Design review of an antibody Fv against an Acinetobacter SinR family protein

The target was a SinR family protein from Acinetobacter: MSYYTIMFETDDANFGRVEDAIHIVSKGHCQKIAHNFWVVNTIHPDAKKVRDYIKNYLKLDFDDKVFVVAVKEDESPWASWGLDKQVVDWLTSRP

The starting Fv, with heavy (HC) and light (LC) chains each numbered sequentially, was: VH: QVQLQQSGPRLVRPSQTLSLTCAISGDSSESEVNVDSWIRQSPSRGLEWLGRTLPGSPEFNKYAVSVESRITVNPDTSRNQFTLQLNSVTPEDTALYYCARISYNLFDPLLFFYWGQGTLVTVSS VL: QSALTQPASVSGSPGQSITISCTGTSSNIGGNSWVHWYQQHPDKAPKVLLYEDSKRPSGVSSRFSGSKSGNTASLTISGLQAEDQADYHCQSYSSDSRAVFGGGTKLTVL

Folding the sequences together gives this model.
């Protein structure tokens, strides 16, 4: 299982479908950080596979953007300002 | 082979709660992701999607607007089943109720669709 | 009032091709949402016939094909056979990811 950050830009009308794609790709091991930014944990081996799954699920087109970055487990921790307690708790409880 | 087996009452009185259970049998794998739904069918409205779960927290469940104030769908992963609760029923809730599953695979673009056999529920006044 | 509009009935003779339409809006079919098609014989649960616009599950004949353009999805059955007589339902998703069904189409094989 690996952690990824996912940023995307698509029409607001697609955001429900984006939420579904994120929950499916992560089997529910996900946390929304901001309107268009999520952290996920998934069995996908790399960021390309995560991107490809989301692109195909949403049928993204030329005007849409997806950016996926893998998070190394033994790298420095994250830092935040202004996030809700539930979000911080989720990020802190990462195995 | 995945199978969906429905159970629950066939007769419910108006204003009571309709409760149905869908039990799932068959193999699953770590690469499979399931989206579980309830759908009902009546002569006047045809097929009507009621709601579905997503993997993870129940707070991400979605329900049809027409019933969202009265409905709850609850997964029970320890028993490999999920339930429908529909509160404050009226005769207009009389229908053939189906549970259904769409199985996604994280590495294979194939989807698998499964339906229960249906439970005819009558709400008698 | 189904969110997606299908003809109530269609008919055809054995060997003919027929098409069943499913028309939505920009908030569902026209918004790039997937369309699934289900076949339902009398007293049976629906069975998926096509998924994700045009994909056939294993065991579904190549006589069934799907297409989508704008707000309309289409199911085409070529080489019509007696066992094709059934109800056909389309399903898509609204932009908030709620599923929506068509009203269903009864196909009669003459």
């Amino acid at each position: 299982m690996s952690y990824y950050t996912i940023m995307f830009e698509t029409d607001d009308a697609n955001f429900g479908r984006v939420e579904d794609a994120i929950h499916i790709v992560s089997k529910g091991h996900c946390q929304k950080i901001a309107h268009n930014f999520w952290v996920v944990n998934t069995i996908h081996p790399d960021a390309k596979k995560v991107r490809d799954y989301i692109k195909n699920y949403l049928k993204l087109d030329f005007d849409d953007k997806v950016f996926v970055v893998a998070v190394k487990e033994d790298e420095s921790p994250w830092a935040s300002w202004g996030l809700d307690k539930q979000v911080v708790d989720w990020l802190t409880s990462r195995p | 082979q995945v199978q969906l087996q429905q159970s629950g009452p066939r007769l419910v009185r108006p204003s009571q709660t309709l409760s149905l259970t869908c039990a799932i049998s068959g193999d699953s794998s770590e690469s499979e992701v399931n989206v579980d739904s309830w759908i009902r069918q009546s002569p006047s409205r045809g097929l009507e999607w009621l709601g579905r779960t997503l993997p993870g927290s129940p707070e991400f469940n979605k329900y049809a607007v027409s019933v969202e104030s009265r409905i709850t769908v609850n997964p029970d992963t320890s028993r490999n089943q999920f339930t429908l609760q529909l509160n404050s029923v009226t005769p207009e809730d009389t229908a053939l109720y189906y549970c259904a599953r769409i199985s996604y695979n994280l590495f294979d673009p194939l989807l698998f669709f499964y339906w229960g056999q249906g439970t005819l529920v009558t709400v008698s006044s | 009032q189904s969110a997606l509009t299908q003809p109530a009935s269609v008919s055809g003779s054995p060997g003919q091709s027929i098409t069943i339409s499913c028309t939505g809006t920009s908030s569902n079919i026209g918004g790039n949402s997937w369309v699934h098609w289900y076949q339902q014989h009398p007293d049976k649960a629906p069975k998926v016939l096509l998924y994700e616009d045009s994909k056939r599950p294993s065991g579904v004949s190549s006589r069934f094909s799907g297409s989508k353009s704008g707000n309309t999805a289409s199911l085409t059955i070529s080489g019509l056979q007696a066992e094709d007589q059934a109800d056909y339902h389309c399903q898509s998703y609204s932009s908030d990811s709620r599923a929506v069904f068509g009203g269903g189409t009864k196909l009669t094989v003459l």

All structures and binding outcomes here were predicted by computation, and none was measured.

After LC N32G, in CDR-L1, the binder was predicted to bind about as before, and the starting design remained the parent sequence. The asparagine had hydrogen-bonded with target R17 and K59. Glycine only grazed R17, but new contacts from LC S95 and S97 to target G16 may have compensated.

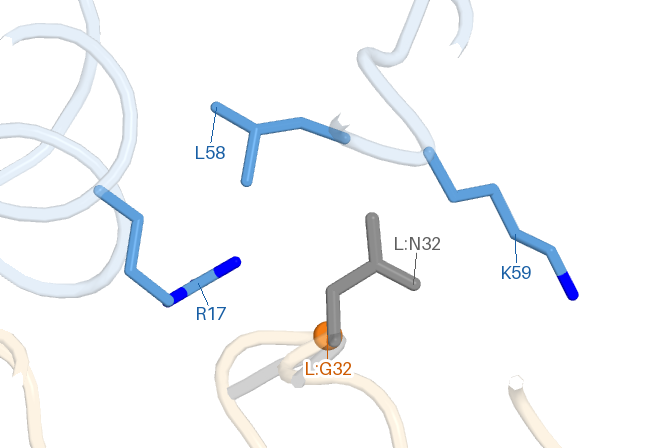
LC N32G beside target R17, L58 and K59, with the old side chain gray, the new one orange and target residues blue. Dashes in these pictures mark polar contacts in a single prediction; the text goes by what most predictions agree on, which may be fewer bonds.

Together, LC W34Y, S95I and S97G were very harmful to predicted binding and were dropped. The original residues had bonded to the target Y57 backbone, rested on target A13 and bonded to target D20, respectively. The variant could not be placed reliably, so no single substitution could be blamed.

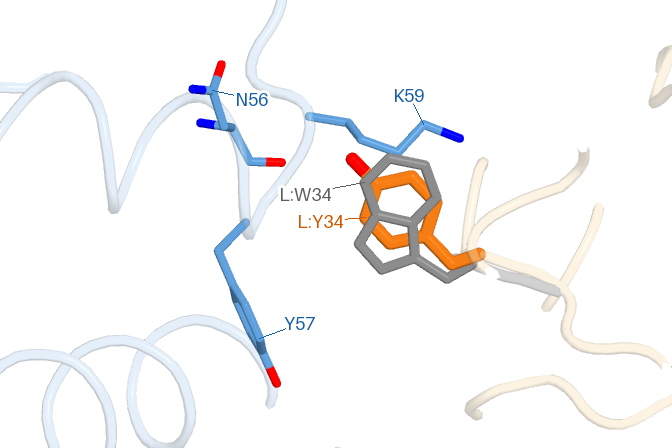
LC W34Y, overlaid on the earlier design's pose, near target N56, Y57 and K59.

The variant with HC P109Y, LC W34Y and LC S97T was predicted to engage the target more strongly and became the parent sequence. In CDR-H3, tyrosine reached target Y53 and N56, where proline had made no lasting contact. LC T97 kept the hydrogen bond to target D20 and added packing on G16, R17 and D20, while LC Y34 bonded to the backbone of target N56 instead of Y57. The added ring and methyl group plausibly covered more of the target's helices, though neither was tested alone.

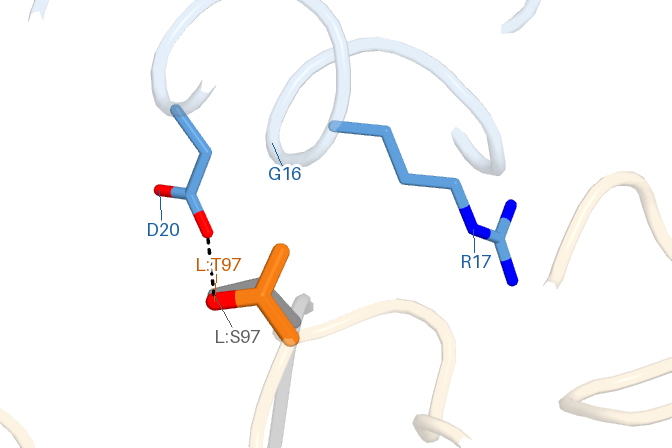
LC S97T with target G16, R17 and D20.

Modelled with the target, the CDR-L3 variant LC S94A, S95I and T97N seemed a weaker binder and was set aside. LC A94 made no steady contact, and LC I95 lay on target A13 as serine had. LC N97 still bonded to target D20 but left G16, while HC F60 lost its packing on target D20 and I24. Keeping the polar contact apparently did not make up for a looser fit.

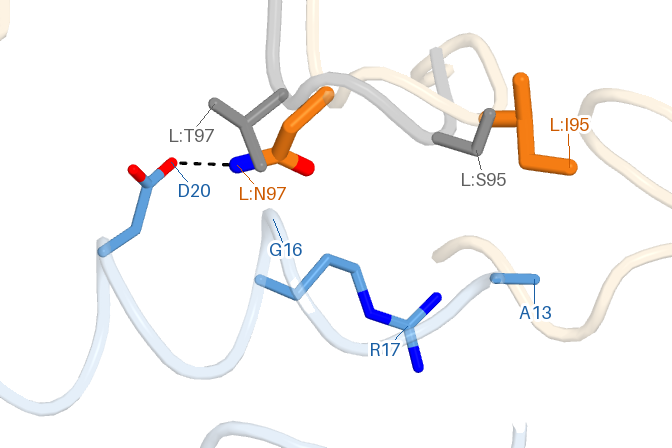
LC T97N and S95I with target A13, G16, R17 and D20.

With HC S29W, HC P55D and LC T97Y built in, the Fv was predicted to be a far looser partner, and they were discarded. No dependable complex emerged. Both HC residues had only brushed target K27, whereas LC T97 had sat against target G16, R17 and D20, where tyrosine may have been too large.

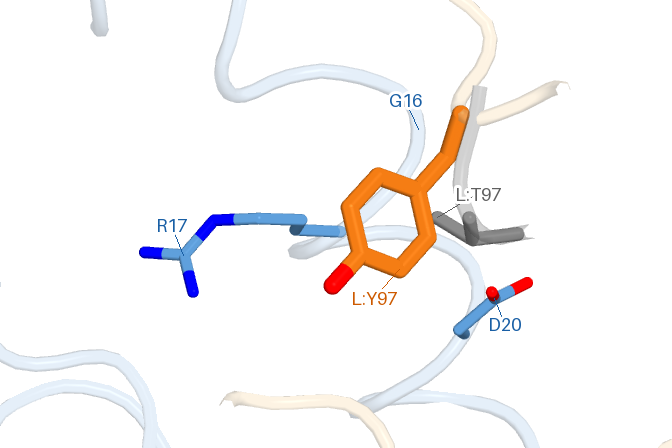
LC T97Y with target G16, R17 and D20.

Next came HC E30D, HC R52S and LC S33H, which gave a much weaker predicted binder and were not kept. Serine could not reproduce the salt bridge from HC R52 to target D20, a plausible cost. However, HC E30 and LC S33 had also hydrogen-bonded to target K27 and R17, respectively, and without a credible pose the cause stayed open.

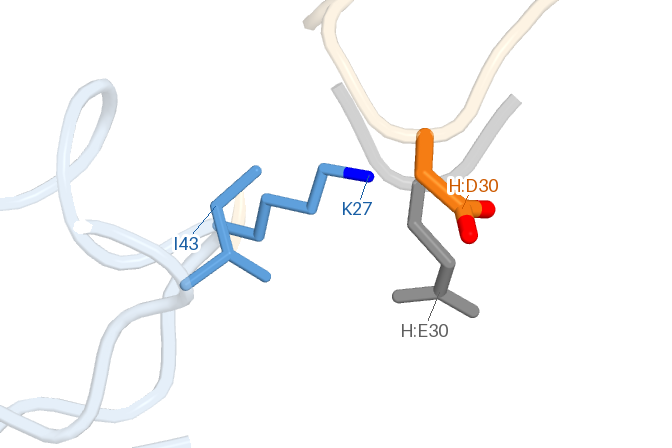
HC E30D with target K27 and I43.

After HC L106Q alone, the binder was expected to bind far more loosely, so leucine stayed. This CDR-H3 residue had nestled among target I24, I43 and Y53. Glutamine still touched I43 and Y53 and gained a hydrogen bond to target H44, but lost I24. A polar amide sheds water at a cost when it enters a hydrophobic patch, and the new bond probably did not repay it.

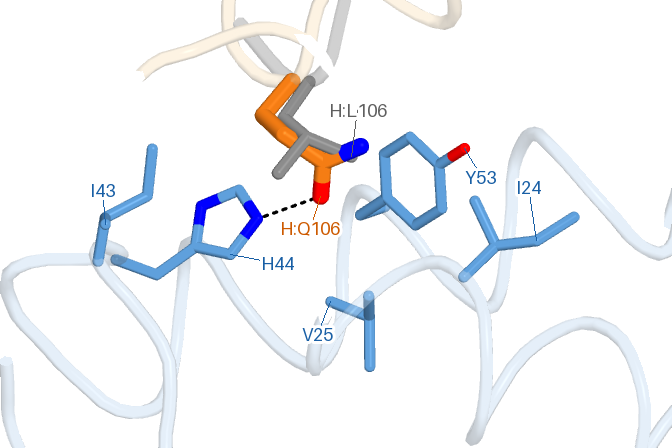
HC L106Q with target I24, V25, I43, H44 and Y53.

For predicted binding, combining HC E30W, HC F60N and LC T97Y was severely damaging, and the parent sequence stood. The complex could not be modelled with confidence. Asparagine removed the CDR-H2 ring that had covered target D20, H23 and I24, while large aromatics arrived beside target K27 and G16. Lost packing or crowding could each have contributed.

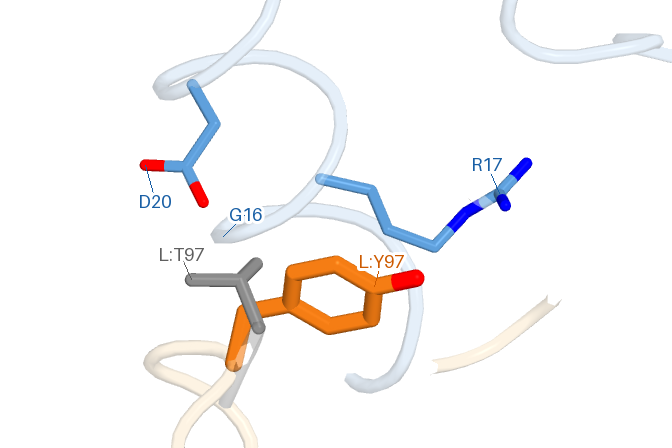
LC T97Y beside target G16, R17 and D20.

The HC P55A, LC Y34W and LC Y93R variant engaged the target much less strongly in the prediction and was dropped. It had no trustworthy pose. HC P55 had been marginal to the interface, and LC W34 had been accommodated in the starting design. That cast some suspicion on LC R93, whose positive charge might have repelled nearby target R17.

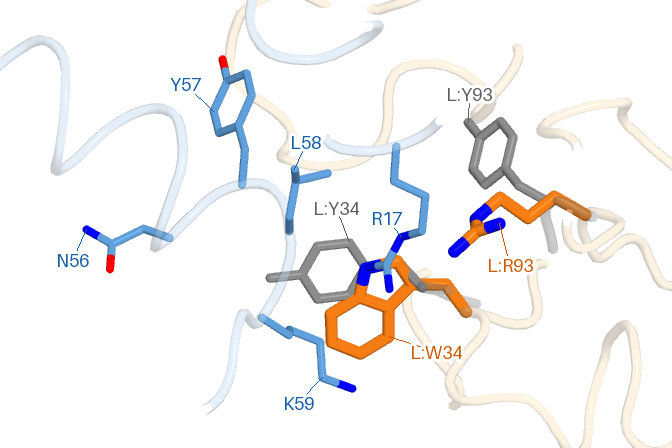
LC Y34W and Y93R with target R17, N56, Y57, L58 and K59.

In the modelled complex, the HC S31N, HC G56N and LC N32G variant appeared to bind more strongly, and it became the parent sequence. HC N56 packed against and hydrogen-bonded to target H29, extending the reach of CDR-H2, while HC N31 remained peripheral. LC G32 made backbone hydrogen bonds with target N14 and K59, perhaps because glycine let the loop approach closely. Since LC N32G had been neutral earlier, the gain may have come from the other substitutions or from its changed surroundings.

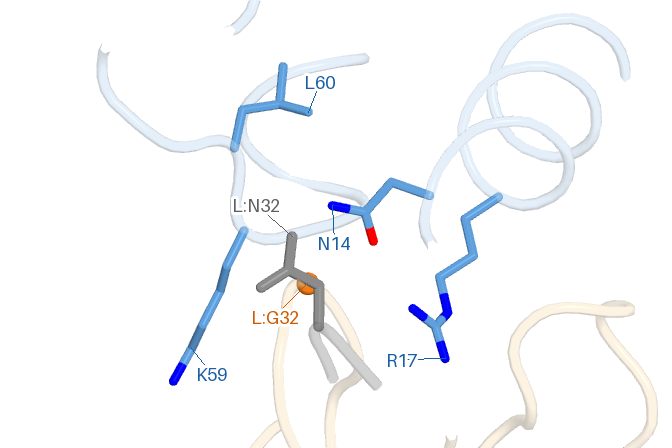
LC N32G with target N14, R17, K59 and L60.

Introducing HC N31R, HC Y104W and LC Y93K made the Fv a far looser predicted partner, and none was retained. No reliable structure was available to explain this. Tryptophan may have fitted poorly where HC Y104 had lain against target I24 and Y57, and the new positive charges at HC 31 and LC 93 may have been repelled by target K27 and R17.

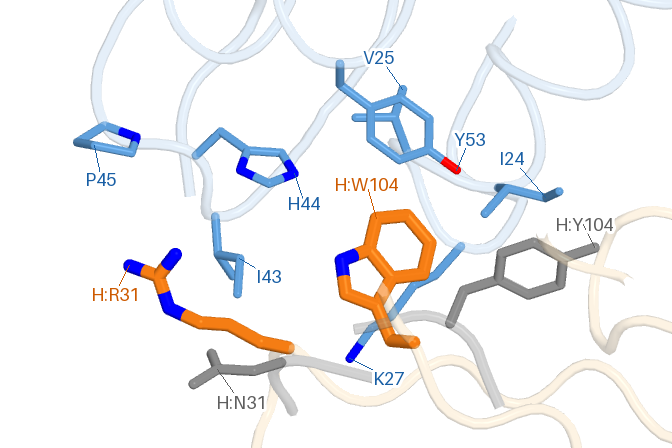
HC Y104W and N31R with target residues including I24, K27, I43 and Y53.

The next variant carried HC P55A, HC L106F and LC G32N, and was computed to bind more loosely than the parent sequence, which was kept. HC F106 spread onto target V25 and K27 but lacked leucine's contact with target I24 and its backbone bond to H44. Neighbouring HC F107 also came off target H44. LC N32 gave up the bond to target N14, and HC A55 remained marginal. As with glutamine, losing I24 may have mattered, although this variant did not isolate it.

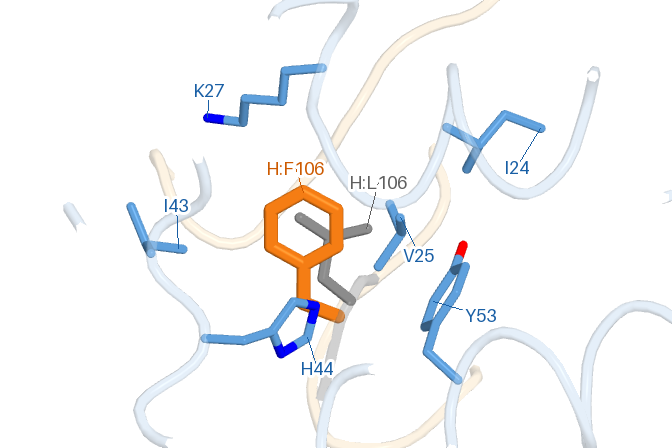
HC L106F with target I24, V25, K27, I43, H44 and Y53.

After HC E30N, LC E52R and LC T97R, binding was predicted to weaken, and the variant was set aside. LC R97 formed a salt bridge with target D20, and LC R52 bonded to the target N56 backbone. However, HC N30 lost the backbone bond to target K27, HC Y104 left target Y57, and HC L106 left target I24 and I43. CDR-H3 found other contacts, but its rearrangement may have cost more than the arginines supplied.

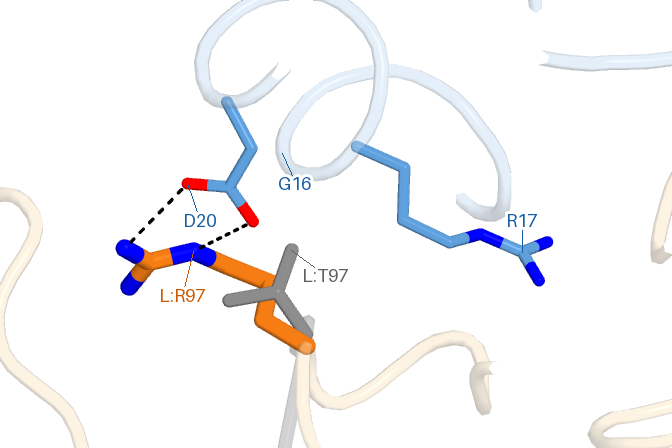
LC T97R with target G16, R17 and D20.

The combination of HC L54F, LC S27G and LC T97S was strongly detrimental to modelled binding and was discarded. LC G27 lost the backbone bond to target R17, and LC S97 still bonded to target D20 but no longer packed on it or on R17. Yet HC F54 broadened its contact from target H23 to D20 and I24, and hydrogen bonds appeared elsewhere. The contacts did not explain so large a decline.

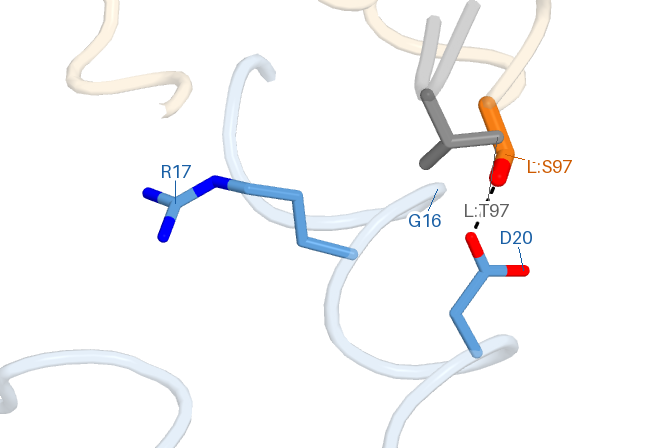
LC T97S with target G16, R17 and D20.

The LC N28L variant was predicted to engage the target about as strongly as the parent sequence, which stayed unchanged. This CDR-L1 asparagine had only skimmed target R17 and leucine made no consistent contact, so there was probably little to gain or lose.

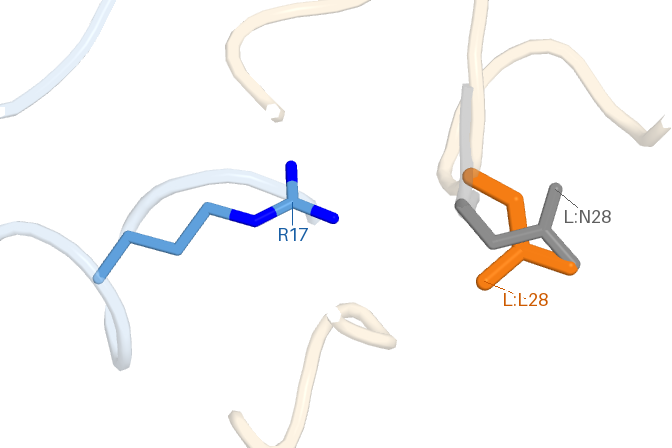
LC N28L near target R17.

When modelled, the HC N105H, HC Y109G and LC S33D variant seemed a far weaker binder and was not adopted. It yielded no convincing complex. HC N105 and LC S33 had made only glancing contacts, whereas HC Y109 had rested on target Y53 and N56. Removing that ring and loosening CDR-H3 with glycine may have outweighed any attraction between LC D33 and target R17.

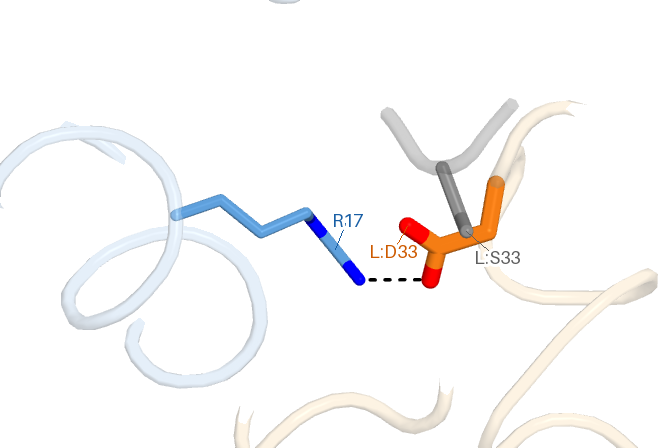
LC S33D near target R17.

With LC Y93T alone, the Fv was predicted to be a tighter partner, and the substitution was kept. This CDR-L3 position retained its backbone hydrogen bond to target R17, while LC T97 lost its packing on R17 and its bond to target D20. The contacts did not account for the gain, though a smaller side chain may have let the loop settle more comfortably.

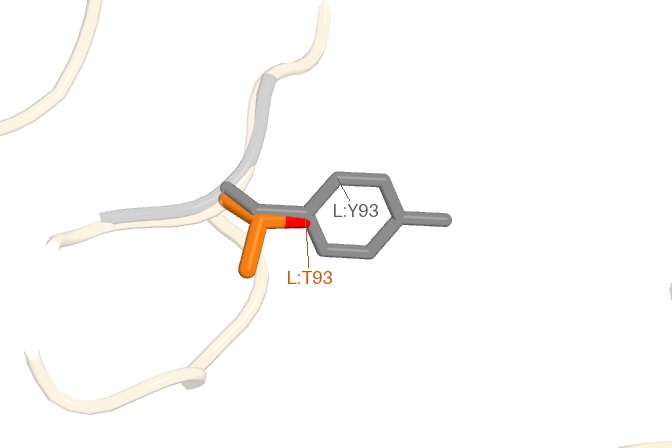
LC Y93T, with no target residue close enough to be drawn.

That variant was the best overall, with a confidently modelled interface and far better predicted binding than the start. It carried HC S31N, G56N and P109Y, and LC N32G, W34Y, Y93T and S97T: VH: QVQLQQSGPRLVRPSQTLSLTCAISGDSSENEVNVDSWIRQSPSRGLEWLGRTLPNSPEFNKYAVSVESRITVNPDTSRNQFTLQLNSVTPEDTALYYCARISYNLFDYLLFFYWGQGTLVTVSS VL: QSALTQPASVSGSPGQSITISCTGTSSNIGGGSYVHWYQQHPDKAPKVLLYEDSKRPSGVSSRFSGSKSGNTASLTISGLQAEDQADYHCQSTSSDTRAVFGGGTKLTVL

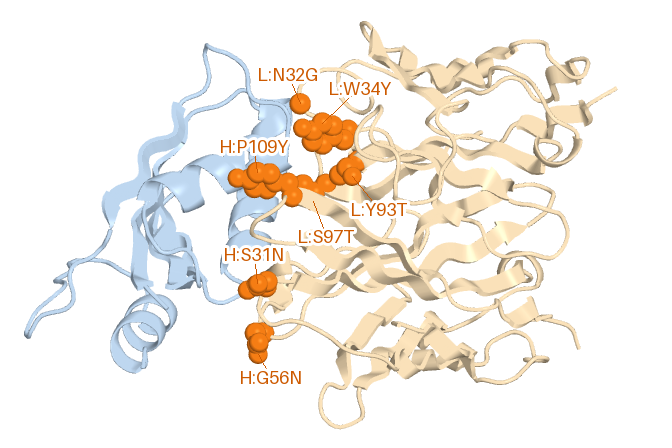
The final complex, with the target pale blue, the binder pale orange and side chains that differ from the start as orange spheres.

The predictions favored a hydrophobic CDR-H3, with HC Y104, L106, F107 and Y109 covering target I24, I43, H44, Y53, N56 and Y57. Leucine at HC 106 had the clearest support, since glutamine alone was very costly. Beside this patch, the best design used aromatic HC F60 on target D20, H23 and I24, positive HC R52 against target D20, and HC N56 on target H29. These HC positions, other than 106 and the unvaried 107, were changed only in combinations.

In the light chain, the predictions favored compact residues along target N14 to D20: threonine at LC 93, supported by a single substitution, and less certainly threonine at LC 97 and glycine at LC 32. LC Y34 and the negative LC D53 met target K59. Variants fared poorly when they included bulk at LC 97, positive charge at LC 93, or loss of the ring at HC 60 or 109, always alongside other changes. Added hydrogen bonds or salt bridges did not improve predicted binding when the packing of HC L106 on target I24 was lost.